# Side-chain substitutions in a minibinder against an Aha1-like domain

The target was an Activator of Hsp90 ATPase homologue 1/2-like C-terminal domain-containing protein from Alphaproteobacteria.

Target sequence: MTLDPKTDLTFTRTINAPRALLWECWTTPEHIKNFFVPRPHVIEACEIDLRVGGKFNTTMNVDGHRMENVGVFLDVVDGERLVFTDTYSEGWKPAPDPFMTAIVEFADDGKGGTTYTATARHRSSEARQSHEDMGFYEGWGTVATQLEAYAQSLK

Starting 68-residue minibinder: MPFIFYYIIVFAERMKKKKKKEGLSDEELREEIRKKIRKFYKDFSGTDPSEEEVERLVEAVLDLIKLL

Co-folded model of the target and the binder:
């Protein structure tokens, strides 16, 4: 994949946990609930149909405000890469207000850990800039720290 | 976090800090949140949000700030 700095943001972190375990955390609805949003908030519901065109839906409830995110997978490379988007919902139904397409990659770091890379692709440079201003790096960094701790707790 | 609604948490933390640093009133804070939500929505979607959607997100952010 070739990054376009005008529209793309990318985040990389070395996580001290095995690649297969991080993959399991990302692809198991019960695990997603425990790391995917900054604490003390949690995902209330998660649906994963792990295939191209399969749904990837999450629900967060914040003090009675239900926030639902609806999307689909665009690519699934077992243990290595997830691509998902909110540009469509299941059945390839176009969404009215897409946010981004995300690419999450997992590679062995050669020391028993994982090089964890998240790339967000946006429809414009304005969207990319607003995503950065909104806290892209802080958000992914917090979630990566939580993912590391959660994955380690499963050992 | 891959979806826009999850950044509301990070955004709420930033707005709480801004309120304290700049001494904003509750009404000043609400208006600043509304302005930024309209901008973010337009930047991501290319269209203006409905007033109902704006107010729903503003209330969610304000409730998050109370929890912080």
């Amino acid at each position: 994949m070739t990054l376009d700095p005008k529209t793309d943001l990318t985040f990389t972190r070395t996580i001290n946990a095995p690649r297969a375990l991080l993959w399991e955390c990302w692809t198991t609805p019960e695990h997603i609930k425990n790391f995917f949003v900054p604490r003390p908030h949690v995902i209330e519901a998660c649906e994963i149909d792990l295939r191209v065109g399969g749904k990837f839906n999450t629900t967060m409830n914040v003090d009675g405000h239900r926030m639902e995110n609806v999307g689909v997978f665009l690519d699934v490379v077992d243990g290595e890469r997830l691509v998902f988007t909110d540009t469509y919902s299941e059945g390839w139904k176009p969404a009215p207000d897409p946010f981004m397409t995300a690419i999450v990659e997992f590679a062995d770091d050669g020391k028993g850990g994982t090089t964890y890379t998240a790339t967000a692709r946006h429809r414009s440079s304005e969207a990319r800039q607003s995503h950065e201003d909104m806290g892209f790096y802080e958000g992914w960094g917090t979630v990566a720290t939580q993912l590391e701790a959660y994955a380690q707790s499963l050992k | 976090m891959p979806f826009i609604f999850y950044y509301i948490i990070v955004f709420a933390e930033r707005m709480k800090k801004k309120k304290k640093k700049e001494g904003l009133s509750d009404e000043e804070l609400r208006e600043e949140i509304r302005k930024k939500i309209r901008k973010f929505y337009k930047d991501f979607s290319g269209t203006d949000p409905s007033e109902e959607e704006v107010e729903r997100l503003v209330e969610a952010v304000l409730d998050l700030i109370k929890l912080l």

The site combined hydrophobic target residues (F36, M60, M67, F84, F99, M134) with polar ones (H41, N69, S130) and acids (D86, D97, E138). Binder helix 1 made most of the starting contacts, helix 2 lay against the target's E126 to M134 stretch, and helix 3 sat near its H41 and H65.

All structures and binding effects here were predicted by computation rather than measured. Each trial modified the reference, meaning the best design so far, and was compared with it.

## Trial 1

V to A at position 10 was predicted to impair binding and was dropped. In helix 1, V10 had rested against target G135 and E138. Alanine may have covered that surface too poorly, but the variant could not be placed reliably, so its contacts were unknown.

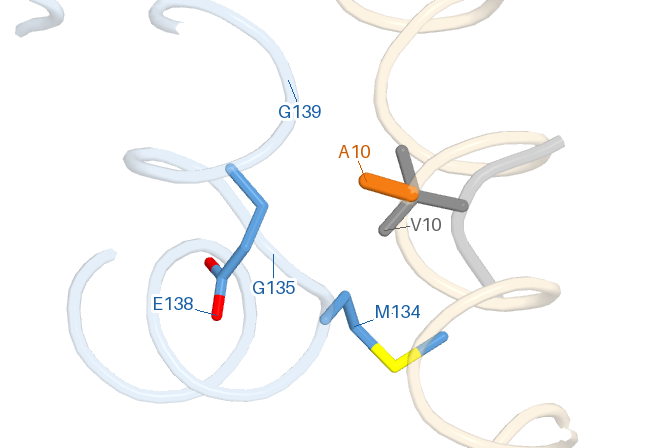
V to A at position 10, with the old side chain gray, the new one orange, and target M134, G135, E138 and G139 blue. Each close-up shows one of several predicted models, with close polar atoms joined by dashes; a bond that most other predictions lack is treated as absent in the text.

## Trial 2

P to K at position 2, I to E at position 4 and D to P at position 43 were together predicted to be deleterious. In the N-terminal loop, K2 gained a salt bridge to target D86, but position 4 exchanged target M134 for M67, and P43 lost the hydrogen bond to target S130. Lost hydrophobic contact or a proline in helix 2 may have outweighed the new charge pair. None was kept.

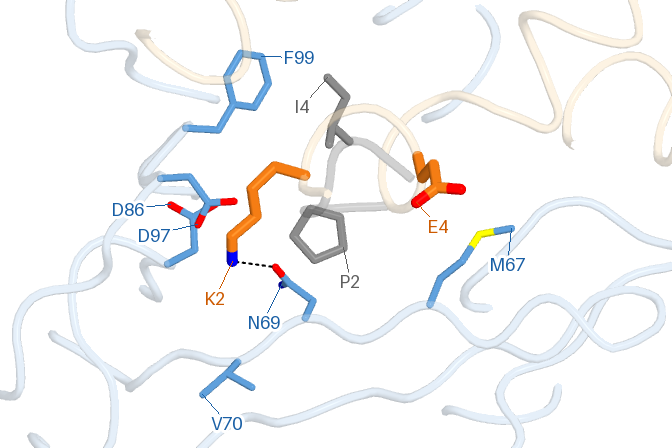
P to K at position 2 and I to E at position 4 near target M67, D86 and D97, with the old binder overlaid on the new pose.

## Trial 3

Pairing F to M at position 40 with F to Y at position 44 was predicted to be harmful, so the reference stood. Both helix 2 rings had touched target S130 and M134. M40 retained only the latter, while Y44 left it and hydrogen-bonded to the target's H131 backbone. The polar gain perhaps failed to repay the lost packing.

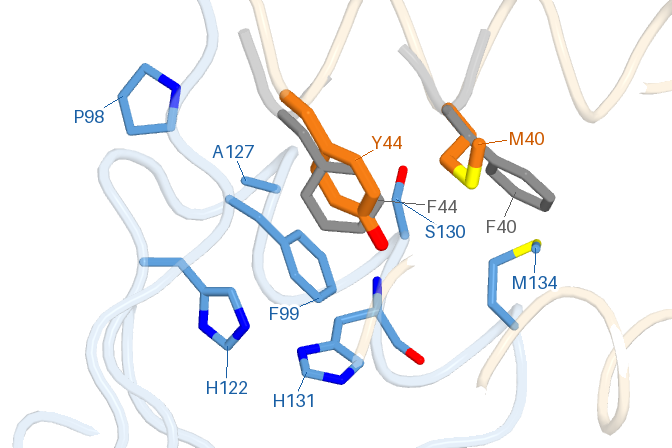
F to Y at position 44 and F to M at position 40, with target F99, S130, H131 and M134.

## Trial 4

I to V at position 4, Y to R at position 7 and I to V at position 8 were predicted to impair binding and were discarded. On helix 1, R7 lacked tyrosine's hydrogen bonds to target H131 and W140, V4 lost target M134, and position 8 stayed peripheral. Placing a charge against the target's nonpolar F99 and M134 was one plausible cost.

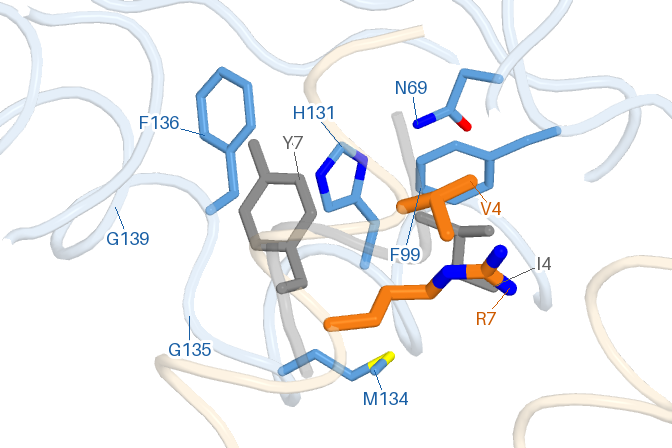
Y to R at position 7 and I to V at position 4, with target N69, F99, H131 and M134.

## Trial 5

The combination of I to P at position 9, R to T at position 14 and L to W at position 64 was predicted to be deleterious and was not kept. P9 lost target P38 and M60, and T14 gave up the salt bridge to target E138. On helix 3, W64 traded target V62 for P40. Proline might also have distorted helix 1, though no single cause was isolated.

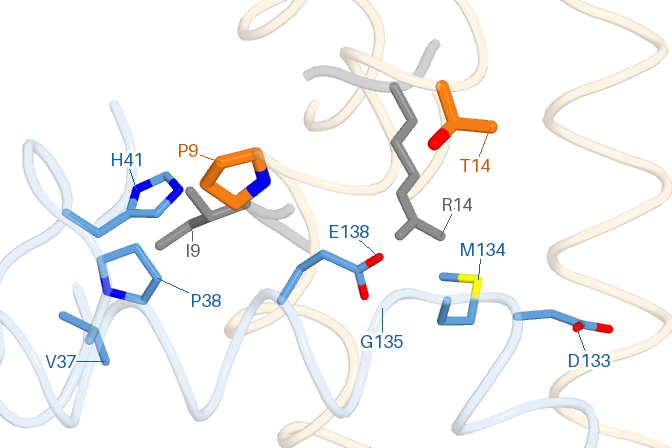
I to P at position 9 and R to T at position 14, with target P38, H41, D133 and E138.

## Trial 6

Y to R at position 6, D to G at position 63 and L to W at position 67 were predicted to be harmful, leaving the reference unchanged. Y6 had nestled among target F36, V37, I43 and M60 while hydrogen-bonding to T58 and N69. R6 reached toward target W140 instead, probably leaving that pocket underfilled. On helix 3, G63 lost its hydrogen bond to target H65, and W67 made little contact.

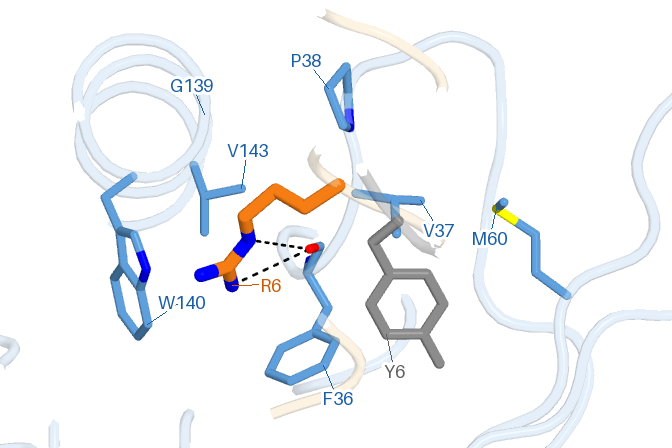
Y to R at position 6, with target F36, V37, M60 and W140.

## Trial 7

F to M at position 5, I to V at position 8 and R to A at position 14 were predicted to impair binding severely and were rejected. On helix 1, F5 had lain against target M67 and N69, and R14 had paired with target E138. Losing both supports could explain the result, but the modelled complex was too uncertain to tell.

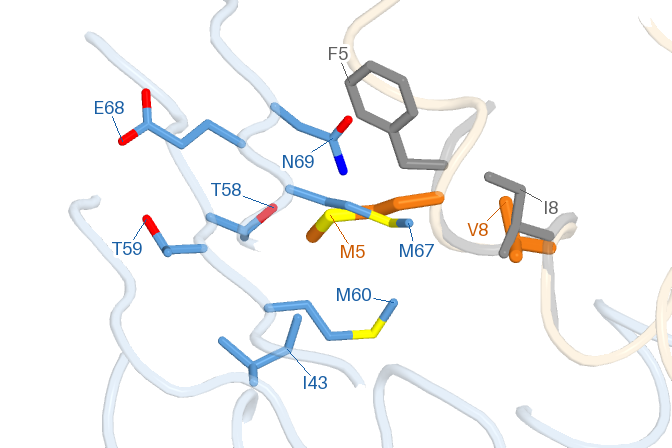
F to M at position 5 and I to V at position 8, with target M60, M67 and N69.

## Trial 8

A to V at position 60 was predicted to improve binding, and this design became the reference. The helix 3 alanine had reached only target H65, whereas valine also met M67. Its extra methyl groups probably filled spare room beside the methionine. Binder Y7 also gained packing against target W140.

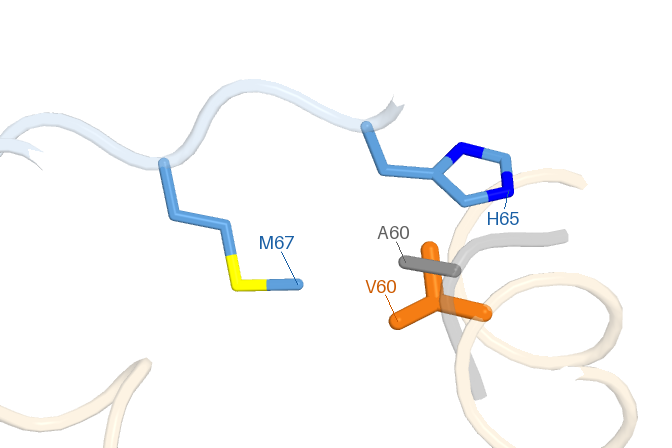
A to V at position 60, with target H65 and M67.

## Trial 9

P to S at position 2 with D to N at position 43 was predicted to be deleterious, and the pair was dropped. In this reference, P2 touched target F36 and F84, while S2 only grazed the surface. N43 still hydrogen-bonded to target S130 but packed less against it. Either loss could have mattered in this background.

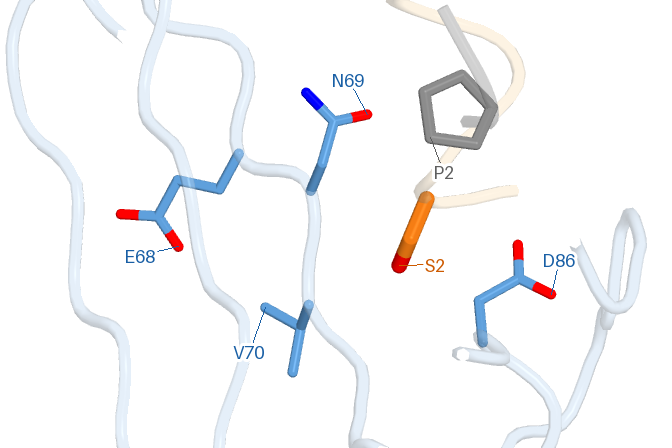
P to S at position 2 near target E68, N69 and D86, with the old binder overlaid on the new pose.

## Trial 10

V to S at position 10 was predicted to be neutral, so valine stayed. Serine remained against target G135, lost E138 and hydrogen-bonded to the M134 backbone. That bond may have compensated for its smaller size, something alanine's side chain could not do.

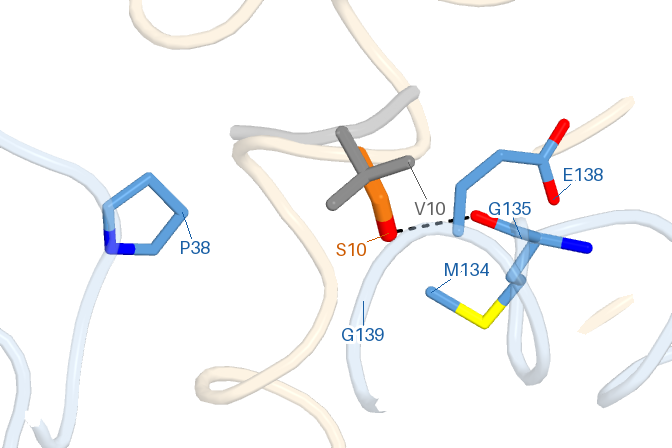
V to S at position 10, with target M134, G135 and E138.

## Trial 11

Y to A at position 7 and L to I at position 64 were predicted to be beneficial, and both were carried forward. A7 still touched target F99 and M134 but lost tyrosine's hydrogen bonds, while I64 kept target V62 and lost H41. Binder F11 gained packing and a backbone hydrogen bond with target M134. Removing the bulky ring may have let helix 1 settle closer, although neither substitution was tested alone.

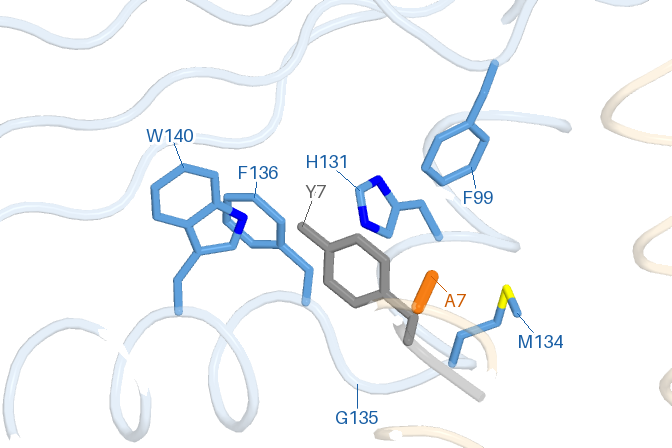
Y to A at position 7, with target F99, H131, M134 and W140.

## Trial 12

F to N at position 5, E to G at position 13 and L to F at position 68 were predicted to be helpful and entered the reference. N5 replaced broad hydrophobic contact with hydrogen bonds to target N69 and the E68 backbone. At the C-terminus, F68 spread across target P38 to H41, where leucine had met only H41. Position 13 had little contact before or after. The gain could have come from either end of the binder.

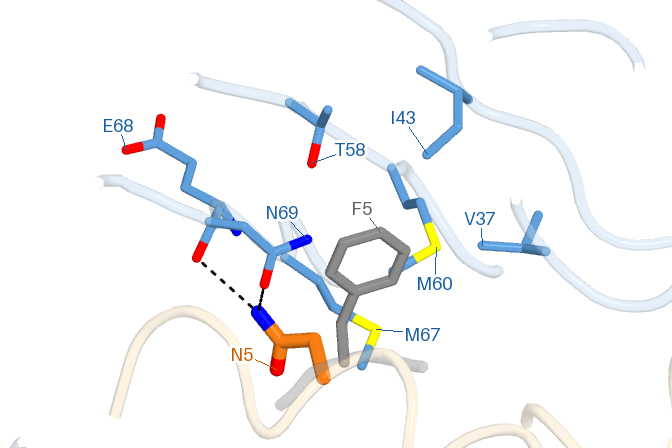
F to N at position 5, with target M60, M67, E68 and N69.

## Trial 13

R to E at position 14 was predicted to impair binding, so arginine was retained. R14 had formed a salt bridge with target E138 and hydrogen bonds to the E132 and D133 backbone. Glutamate put a negative charge beside E138, and binder K17 lost its own bridge to that residue. This suggested a real preference for positive charge here.

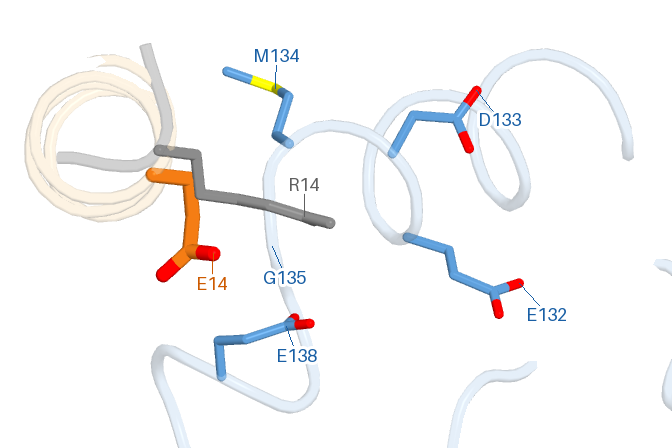
R to E at position 14, with target E132, D133 and E138.

## Trial 14

P to F at position 2, F to S at position 3 and V to L at position 10 were predicted to be strongly deleterious and were discarded. F3 had covered target N69 to G71 and F84 to D86, but S3 held only N69. F2 reached an aromatic cluster including target F36 and W140, and L10 kept valine's partners. Losing the F3 ring seemed the likeliest cause, though it was not isolated.

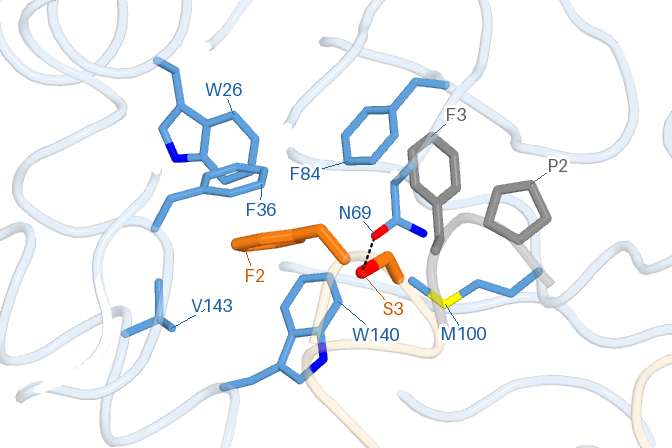
F to S at position 3 and P to F at position 2, with target F36, N69, F84 and W140.

## Trial 15

P to S at position 2, F to H at position 40 and R to K at position 56 were predicted to improve binding, and all were kept. S2 replaced proline's packing with hydrogen bonds to target D86 and the E68 and D97 backbone. H40 stayed against target M134 and added a hydrogen bond to S130, while position 56 remained off the interface. Serine had made no such bonds in trial 9, so its value may have depended on the intervening substitutions.

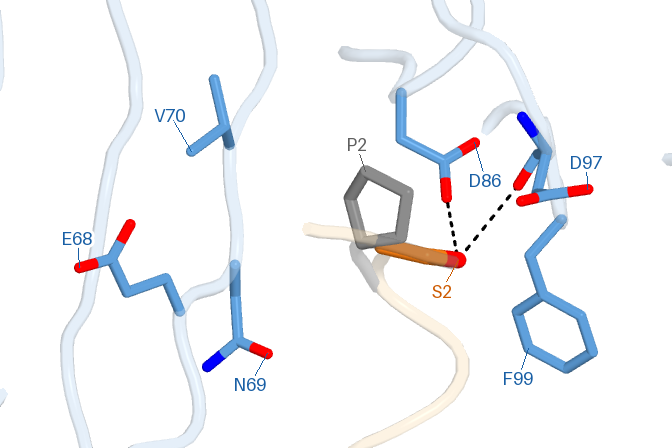
P to S at position 2, with target E68, D86 and D97.

## Trial 16

I to L at position 37 with D to N at position 43 was predicted to be harmless but no better, and the reference stood. Position 37 in helix 2 made no lasting target contact either way. N43 preserved the hydrogen bond to target S130, suggesting that aspartate's charge was dispensable.

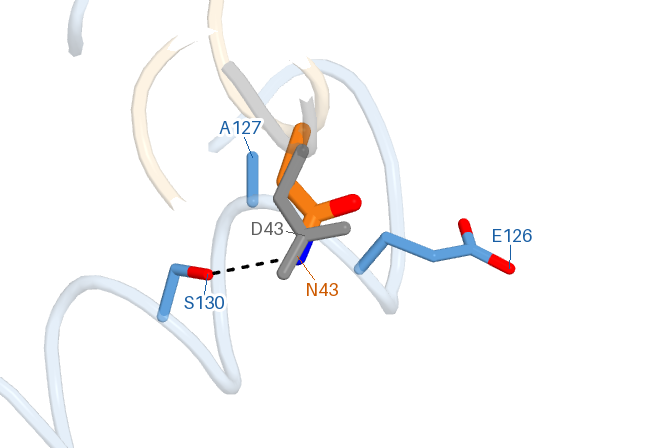
D to N at position 43, with target E126, A127 and S130.

## The final design and what the target wants

The best design came from trial 15 and was predicted to bind far better than the start.

Final sequence: MSFINYAIIVFAGRMKKKKKKEGLSDEELREEIRKKIRKHYKDFSGTDPSEEEVEKLVEVVLDIIKLF

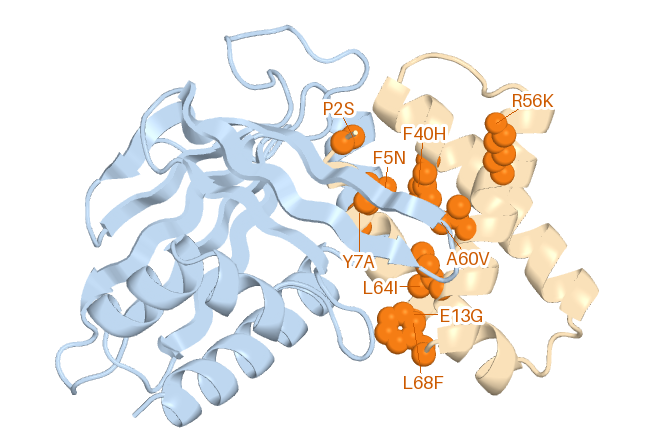
The final complex, with the target pale blue, the binder pale orange and side chains that differ from the start as orange spheres.

The predictions favored an interface carried by binder helix 1: aromatic F3 against the target's strands, Y6 in the pocket by target F36 and T58, hydrophobic I9, and positive R14 and K17 facing target E138. Small A7 and hydrogen-bonding S2 and N5 belonged to improving combinations, and position 10 accepted valine or serine.

On helix 2, they favored H40 and F44 against target M134, with a partner for target S130 at position 43. Toward the C-terminus, they favored hydrophobic V60 beside target M67, and I64 and F68 around target H41. Of the retained substitutions, only V60 was shown to help on its own.

The predictions argued directly against alanine at binder position 10 and glutamate at 14. Less certainly, because the substitutions came in groups, they argued against arginine at 6 or 7, proline within the helices, and removing F3 or R14.